Redesigning a minibinder against a YfiR family protein

The binder covered a patch of a YfiR family protein from Enterobacterales, made of a strand, short helices and the loops joining them. Hydrophobic side chains ran across the patch, with polar and charged ones around them. All structures and outcomes here were computed, so even the plausible effects on binding remain predictions.

Target: MSAASLPLRSEVHPAAADPVLAAGVRQTVAGIISYTRWPHLKGVPRLCVFRSATYAAALDGIDAGPDLWQAIPVADVNQALAEQCDALYFGQESQRQQLEAIGAYLPRPLLTIAEQAADCSAGSAFCLKFTDDRVGFSVNLDSLSRSGVRVHPDVLMLASAGSNRHG

Starting binder: DDEDFDLDNADDIIKAIKYLMKKQKLSSKERKKMLKLIKQAKKNGSLEFLKSIYKKFKGGDAREILKSFFGID

Predicted structure:
């Protein structure tokens, strides 16, 4: 059954779990991961998704994409450190918390994506941007350059949240 | 800061990046890869991304961009 299993407190759920944006998050994360290469990775990357993320369900459920990543829910930075993650998807974690996790993973290659980033100036390499109906991102080149992963330039086709561009 | 030279459009930013590539003596291979990345950014209307490339060149960290998008040279 769909999300019709009624939580008694569903009205206090973050209303930002918009189905259109949830699909956009899933598609954007899939695109970023598909353009990313990890040195020495065997199999699909382990995507650790912080439970604080508004769109965590889009990334760790049946609809997460069958073979693009193994979704691993994590409650906090300590749990993420215990999970040999190849990628981190941050929700409400502060820039300080993001930097703590990233620093603890060095020199292990790590892709980082932040759902909530005011200006993408510190922390994750990719910071999602939302419009009314689309998901895009900004790139933090300093974070990406220190991440240990390589990302194909075609990822930039996905960056614009406010434009429906086809090249 | 020298960025106040009015880099408000993609073509002017790209000109500045090309100047810095020559000044910093990027190899022919490195320049070709960087131009490929810049072309993709311009094609997709990514002015913010072009500005971030320019900042990396100004800081002397252009090879980190090449590592991130093309691997270690």
């Amino acid at each position: 059954m769909s999300a019709a299993s009624l939580p008694l407190r569903s009205e206090v759920h973050p209303a930002a779990a918009d189905p259109v944006l949830a699909a956009g998050v899933r598609q954007t994360v899939a695109g970023i991961i598909s353009y990313t290469r990890w040195p020495h990775l065997k199999g699909v990357p382990r995507l650790c998704v912080f439970r604080s993320a508004t769109y965590a369900a889009a990334l760790d459920g049946i609809d997460a994409g069958p073979d693009l990543w193994q979704a691993i829910p994590v409650a906090d930075v300590n749990q993420a450190l215990a999970e040999q993650c190849d990628a981190l998807y941050f929700g409400q974690e502060s820039q300080r918390q993001q930097l703590e996790a990233i620093g603890a993973y060095l020199p292990r290659p790590l892709l980082t994506i932040a759902e909530q980033a005011a200006d993408c100036s510190a922390g994750s390499a990719f910071c999602l941007k939302f419009t009314d109906d689309r998901v895009g991102f900004s790139v933090n080149l300093d974070s990406l350059s220190r991440s240990g992963v390589r990302v194909h330039p075609d990822v930039l086709m996905l960056a614009s949240a406010g434009s429906n561009r086809h090249g | 800061d020298d960025e106040d030279f009015d880099l408000d459009n993609a073509d002017d930013i790209i000109k500045a990046i090309k100047y810095l590539m020559k000044k910093q003596k990027l190899s022919s291979k490195e320049r070709k890869k960087m131009l490929k990345l810049i072309k993709q950014a311009k094609k997709n209307g990514s002015l913010e991304f072009l500005k971030s490339i320019y900042k990396k060149f100004k800081g002397g960290d252009a090879r980190e961009i090449l590592k991130s998008f093309f691997g270690i040279d």

The binder had 73 residues, and every residue numbered above that belongs to the target. Its second helix met the target's Pro153, Asp154, Leu156 and Met157. Its third lay along Val139, Leu141 and Asp142, and its fourth ran from Leu141 past Leu144 and Ser145 to Val151 and Pro153. Each variant was made from, and compared with, the best design so far, called the incumbent.

The first variant combined E64Q, I65V and S68Q, and my read was a probable loss in affinity. In the fourth helix, Gln64 removed a negative charge near the target's Asp142 but lost the hydrogen bond to Ser145. Val65 hardly reached Leu141, where isoleucine had rested, and Gln68 moved a hydrogen bond from the backbone of Ser145 to that of Val149. Looser packing may have been the cost, though no swap could be singled out.

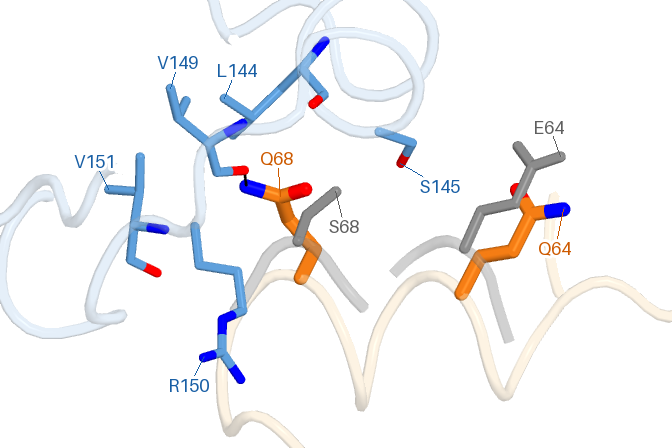
S68Q and E64Q near Leu144, Ser145 and Val149, with old side chains gray, new ones orange and target residues blue. These views use one predicted model apiece and draw its polar contacts as dashes; a bond that most other predictions lack is treated as absent in the text.

For A41L, K43L and E48I together, the computed call was binding sharply down. The variant could not be placed reliably on the target. The binder's Ala41 had only grazed Leu156 and Lys43 had no steady partner, but Glu48 had formed a salt bridge with Lys129 and a hydrogen bond to Ser138. Isoleucine can make neither, which was one possible cause.

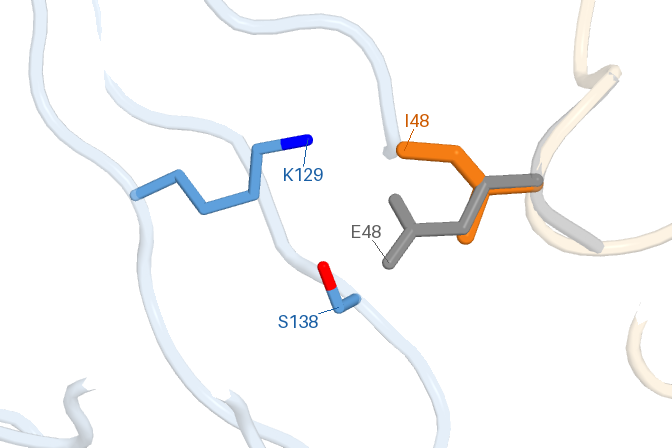
E48I beside the target's Lys129 and Ser138, with the variant overlaid on the earlier pose.

Given F69Y, the binder was expected to bind far worse. Phe69, in the fourth helix, had nestled against the target's Leu141, Leu144 and Pro153, and with tyrosine no dependable pose emerged. A hydroxyl is costly to bury without a partner, and this hydrophobic spot probably offered none.

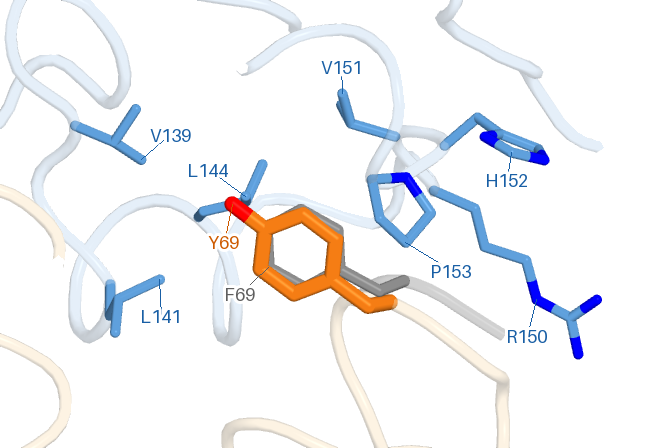
F69Y among the target's Leu141, Leu144, Val151 and Pro153.

With E64R in the sequence, predicted affinity was lower. Arginine removed the like-charge pairing with the target's Asp142, but it displaced a glutamate that had hydrogen-bonded to Ser145. The pose became uncertain, leaving no new contacts to explain the result.

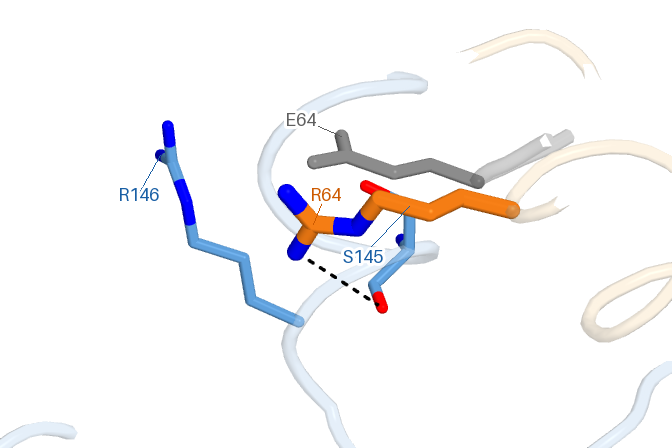
E64R near the target's Ser145 and Arg146.

The model estimated that L37M, E64M and K67S together diminished binding. The binder's Leu37 had leaned on Pro153, Glu64 had bonded to Ser145, and Lys67 had just brushed Arg150. With no trustworthy placement for the variant, the loss could not be divided among the swaps.

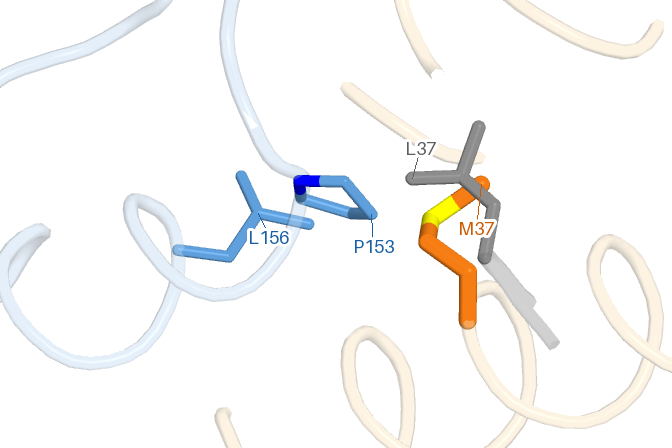
L37M near the target's Pro153 and Leu156.

Q40V appeared to improve predicted binding. In the second helix, Gln40 had hydrogen-bonded to the target's Asp154 while touching Leu156. Valine gave up the bond and kept the leucine contact. An exposed hydrogen bond competes with water and often earns little, so a compact nonpolar group may simply have suited Leu156 better. This variant became the incumbent.

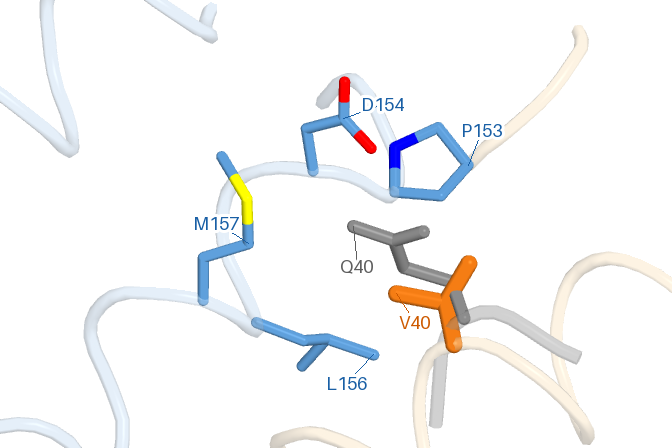
Q40V beside the target's Pro153, Asp154, Leu156 and Met157.

My read on L37H, K67I and F70L was probably a large loss in affinity. The binder's Leu37 and Phe70 had both rested on Pro153, while Lys67 hardly met the target. The variant had no convincing pose. Making one of the proline's partners more polar and the other smaller could have undermined that end of the interface.

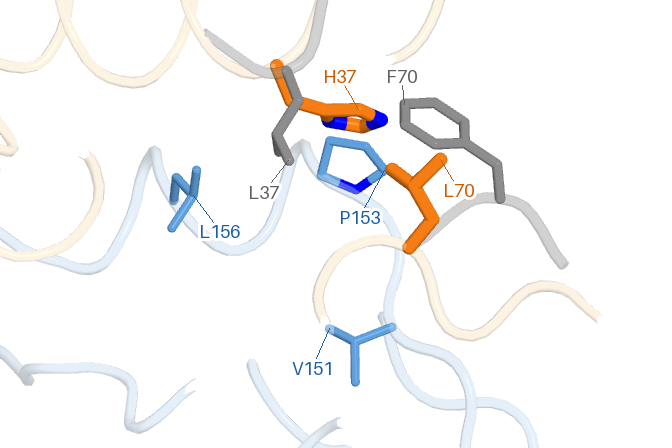
L37H and F70L near the target's Val151, Pro153 and Leu156, overlaid on the earlier pose.

The computed call for S52Q was binding up. Ser52, in the third helix, had merely touched the target's Leu141. Glutamine kept that contact and hydrogen-bonded to the backbone of Val139 and Leu141, its amide apparently reaching polar groups that serine could not. Nearby, the binder's Lys56 gained contact with Asp142 and a hydrogen bond to Ser145. The new incumbent carried both Q40V and S52Q.

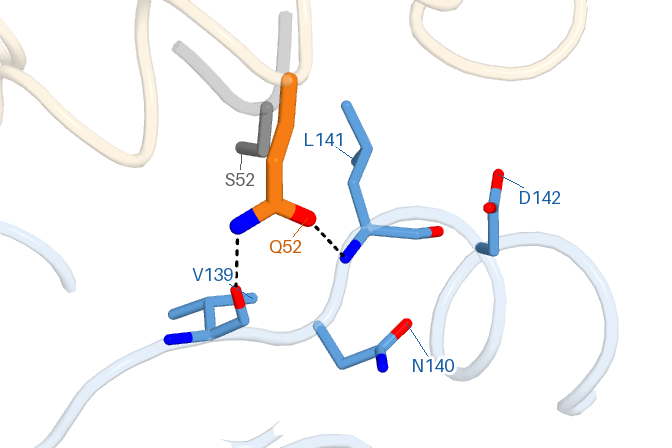
S52Q alongside target residues Val139 to Asp142.

With Q52N, the binder was likely to bind much worse. Asparagine offers the same amide on a side chain one carbon shorter, and it only skimmed the target's Val139 and Leu141. The backbone hydrogen bonds vanished, and the binder's Lys56 lost its packing against Leu141 and Asp142 and its bond to Ser145. Reach seemed to matter as much as chemistry.

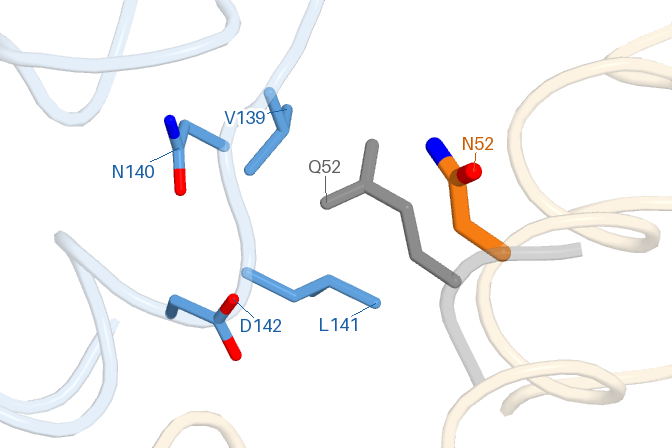
Q52N alongside target residues Val139 to Asp142.

Once K56M was in the sequence, computed affinity was about unchanged. Methionine gave up the salt bridge to the target's Asp142 and the bond to Ser145, but still lay against Leu141 and Asp142, and the binder's Ile53 settled onto Leu141. Nonpolar contact may have made up for the polar losses. The incumbent kept lysine.

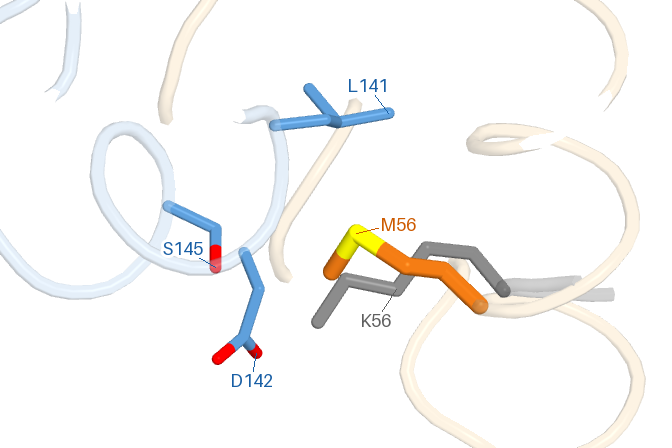
K56M beside the target's Leu141, Asp142 and Ser145.

The model estimated that K67R made no real difference to binding. Either side chain, projecting from the fourth helix, only grazed the target's Arg150. The swap kept the charge and added no interaction, and it was not carried forward.

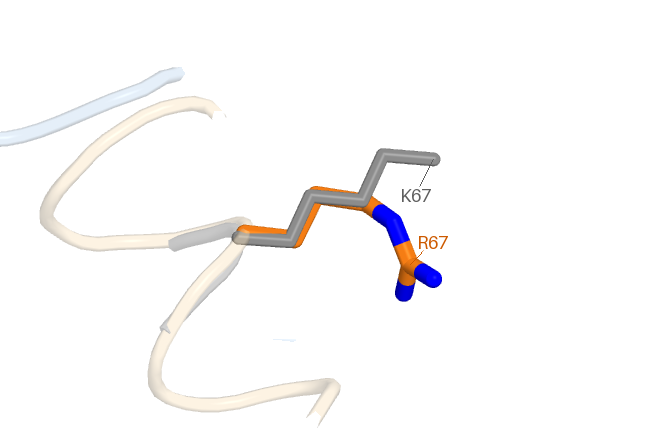
K67R, with no target residue close enough to be drawn.

Q52F, I53V and F70L together appeared to impair predicted binding severely, and the pose became unreliable. Phenylalanine could not reproduce the hydrogen bonds from the binder's Gln52 to the target backbone, making it a natural suspect. However, the other swaps trimmed side chains near Leu141 and Pro153 and may have contributed.

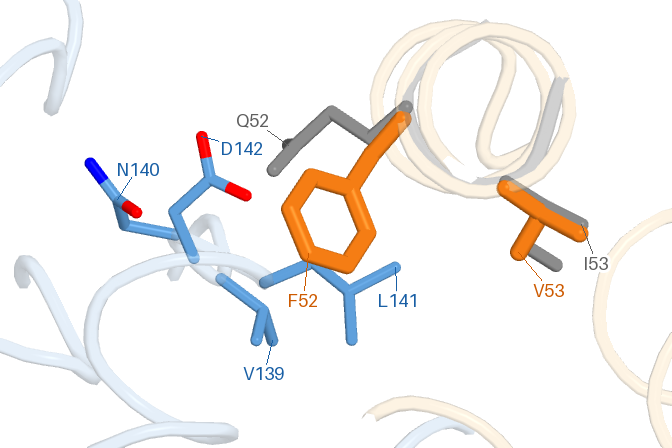
Q52F and I53V near target residues Val139 to Asp142, overlaid on the earlier pose.

For N44F, K56Q and F69W, my read was a probable steep fall in affinity. Phe44 touched the target's Leu156 and Met157 as asparagine had, while Gln56 kept Leu141 but lost Asp142 and Ser145. Trp69 retained the phenylalanine's partners and extended to His152 and Val155. Touching more of the target did not rescue the variant, perhaps because the larger rings fitted poorly, though no swap was isolated.

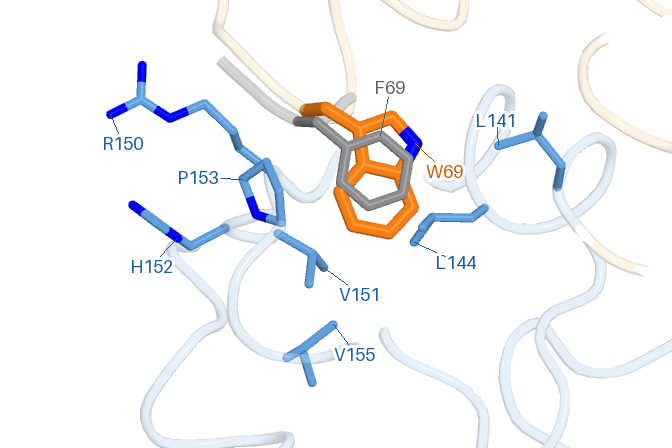
F69W among the target's Leu141, Leu144, Val151, His152, Pro153 and Val155.

The call for F49H was predicted binding far down. Phe49, in the third helix, had spanned the target's Val139, Leu141 and Leu156. Histidine added a hydrogen bond to the Val139 backbone but let go of Leu141, as did the binder's Lys56 and Ile65, and the second helix's contacts around Met157 rearranged. The new bond seemed poor payment for a polar ring in a hydrophobic site.

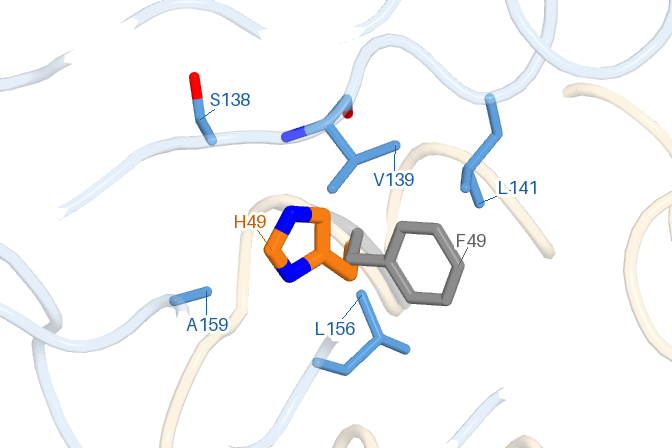
F49H among the target's Val139, Leu141 and Leu156.

Given D1N, E64R and S68V, the binder was expected to bind better. Position 1 had no steady target contact before or after. Val68 kept the main-chain hydrogen bond to Val151 and added packing against Leu144 and Ser145. Glu64 by now scarcely touched Ser145, and its arginine replacement lay against Arg146 despite their like charges. The binder's Lys56 also ended up near Arg146 and lost its Ser145 bond. Valine's packing was a plausible source of the gain, since E64R alone had fared worse in the starting design, but it was never tested separately. All three swaps entered the incumbent.

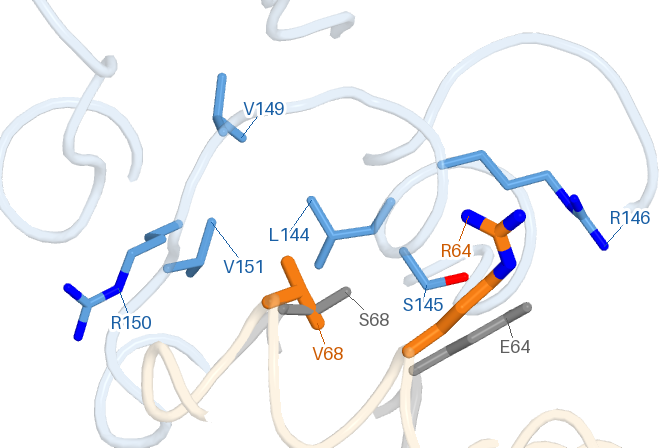
S68V and E64R near the target's Leu144, Ser145, Arg146 and Val151.

With S28K, N44A and F57V in place, predicted affinity stayed about the same. Binder positions 28 and 57 had no steady contact with the target. Ala44 still touched Leu156 and Met157, while Val40 gained Pro153 and Met157 and Lys43 gained Met157. The amide at 44 therefore looked dispensable, but the incumbent stood.

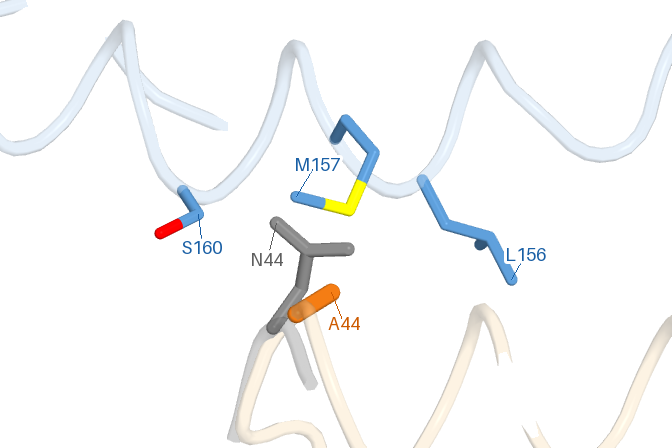
N44A beside the target's Leu156, Met157 and Ser160.

The model estimated that D61E left binding essentially unchanged. Both acids, in the fourth helix, formed a salt bridge with the target's Arg146, though the longer glutamate also came near the negatively charged Asp142. Charge seemed more important than length here, and aspartate stayed.

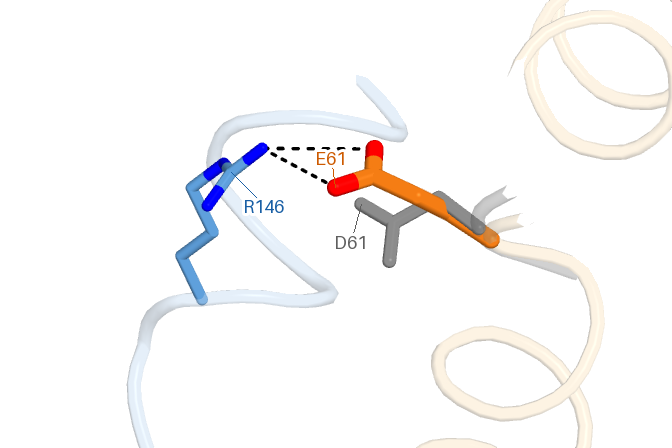
D61E beside the target's Arg146.

Y54L appeared to weaken predicted binding greatly. Neither side chain at this third-helix position held a steady target contact, yet the pose shifted. The binder's Leu37 left Pro153, and Val40 and Asn44 left Leu156. Instead, its Asp12 met Pro153 near the like-charged Asp154, and Lys15 formed a salt bridge with Asp154. Tyr54 may have supported the helix arrangement that presents the binding face.

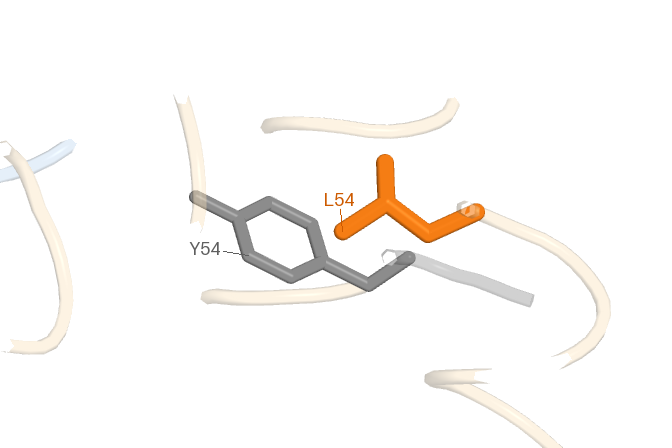
Y54L, with the old binder overlaid on the new pose and no target residue close enough to be drawn.

My read on F49Y was probably a heavy loss in affinity. The binder's phenylalanine had sat among Val139, Leu141 and Leu156, and the tyrosine variant could not be positioned with confidence. As with histidine, a polar group on this ring seemed unwelcome, and the hydroxyl may also have crowded the site.

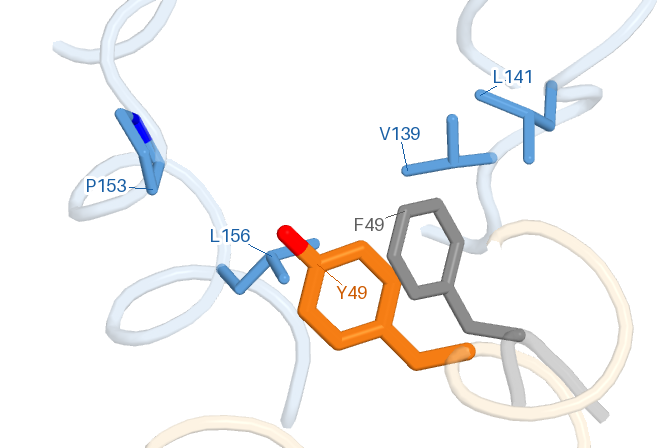
F49Y near the target's Val139, Leu141, Pro153 and Leu156, overlaid on the earlier pose.

The best design overall carried D1N, Q40V, S52Q, E64R and S68V. It was predicted to bind far better than the start, and its interface was modelled with confidence.

Final binder: NDEDFDLDNADDIIKAIKYLMKKQKLSSKERKKMLKLIKVAKKNGSLEFLKQIYKKFKGGDARRILKVFFGID

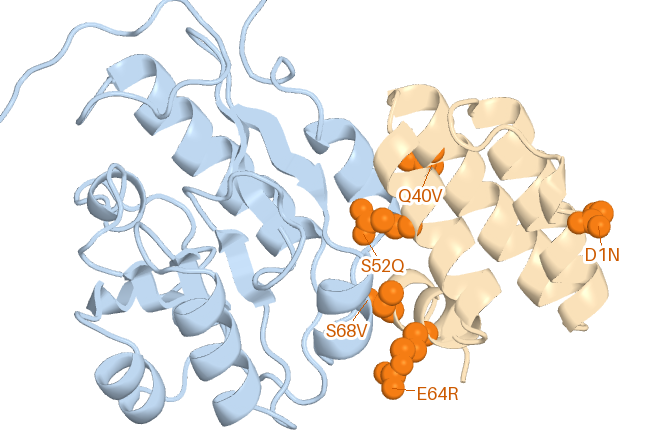
The final complex, with the target pale blue, the binder pale orange and side chains that differ from the start as orange spheres.

The predictions favored a binder that covered the target's hydrophobic stretch with closely fitting nonpolar side chains. That meant phenylalanine at binder position 49 against Val139, Leu141 and Leu156, phenylalanine at 69 against Leu141, Leu144, Val151 and Pro153, and valine at 40 against Leu156. Valine at 68 against Leu144, Ile65 on Leu141, and Leu37 and Phe70 on Pro153 completed the cover, although these were only changed alongside other swaps.

Among polar contacts, the clearest preference was for glutamine at 52, long enough to bond to the backbone of Val139 and Leu141. Either acid served at 61 opposite Arg146, lysine or methionine at 56, and lysine or arginine at 67, while arginine at 64 was favored only in combination. The changes to avoid, on these predictions, were polar rings at 49 or 69, a shorter side chain at 52, and trading Tyr54 for leucine, even though that tyrosine never steadily touched the target.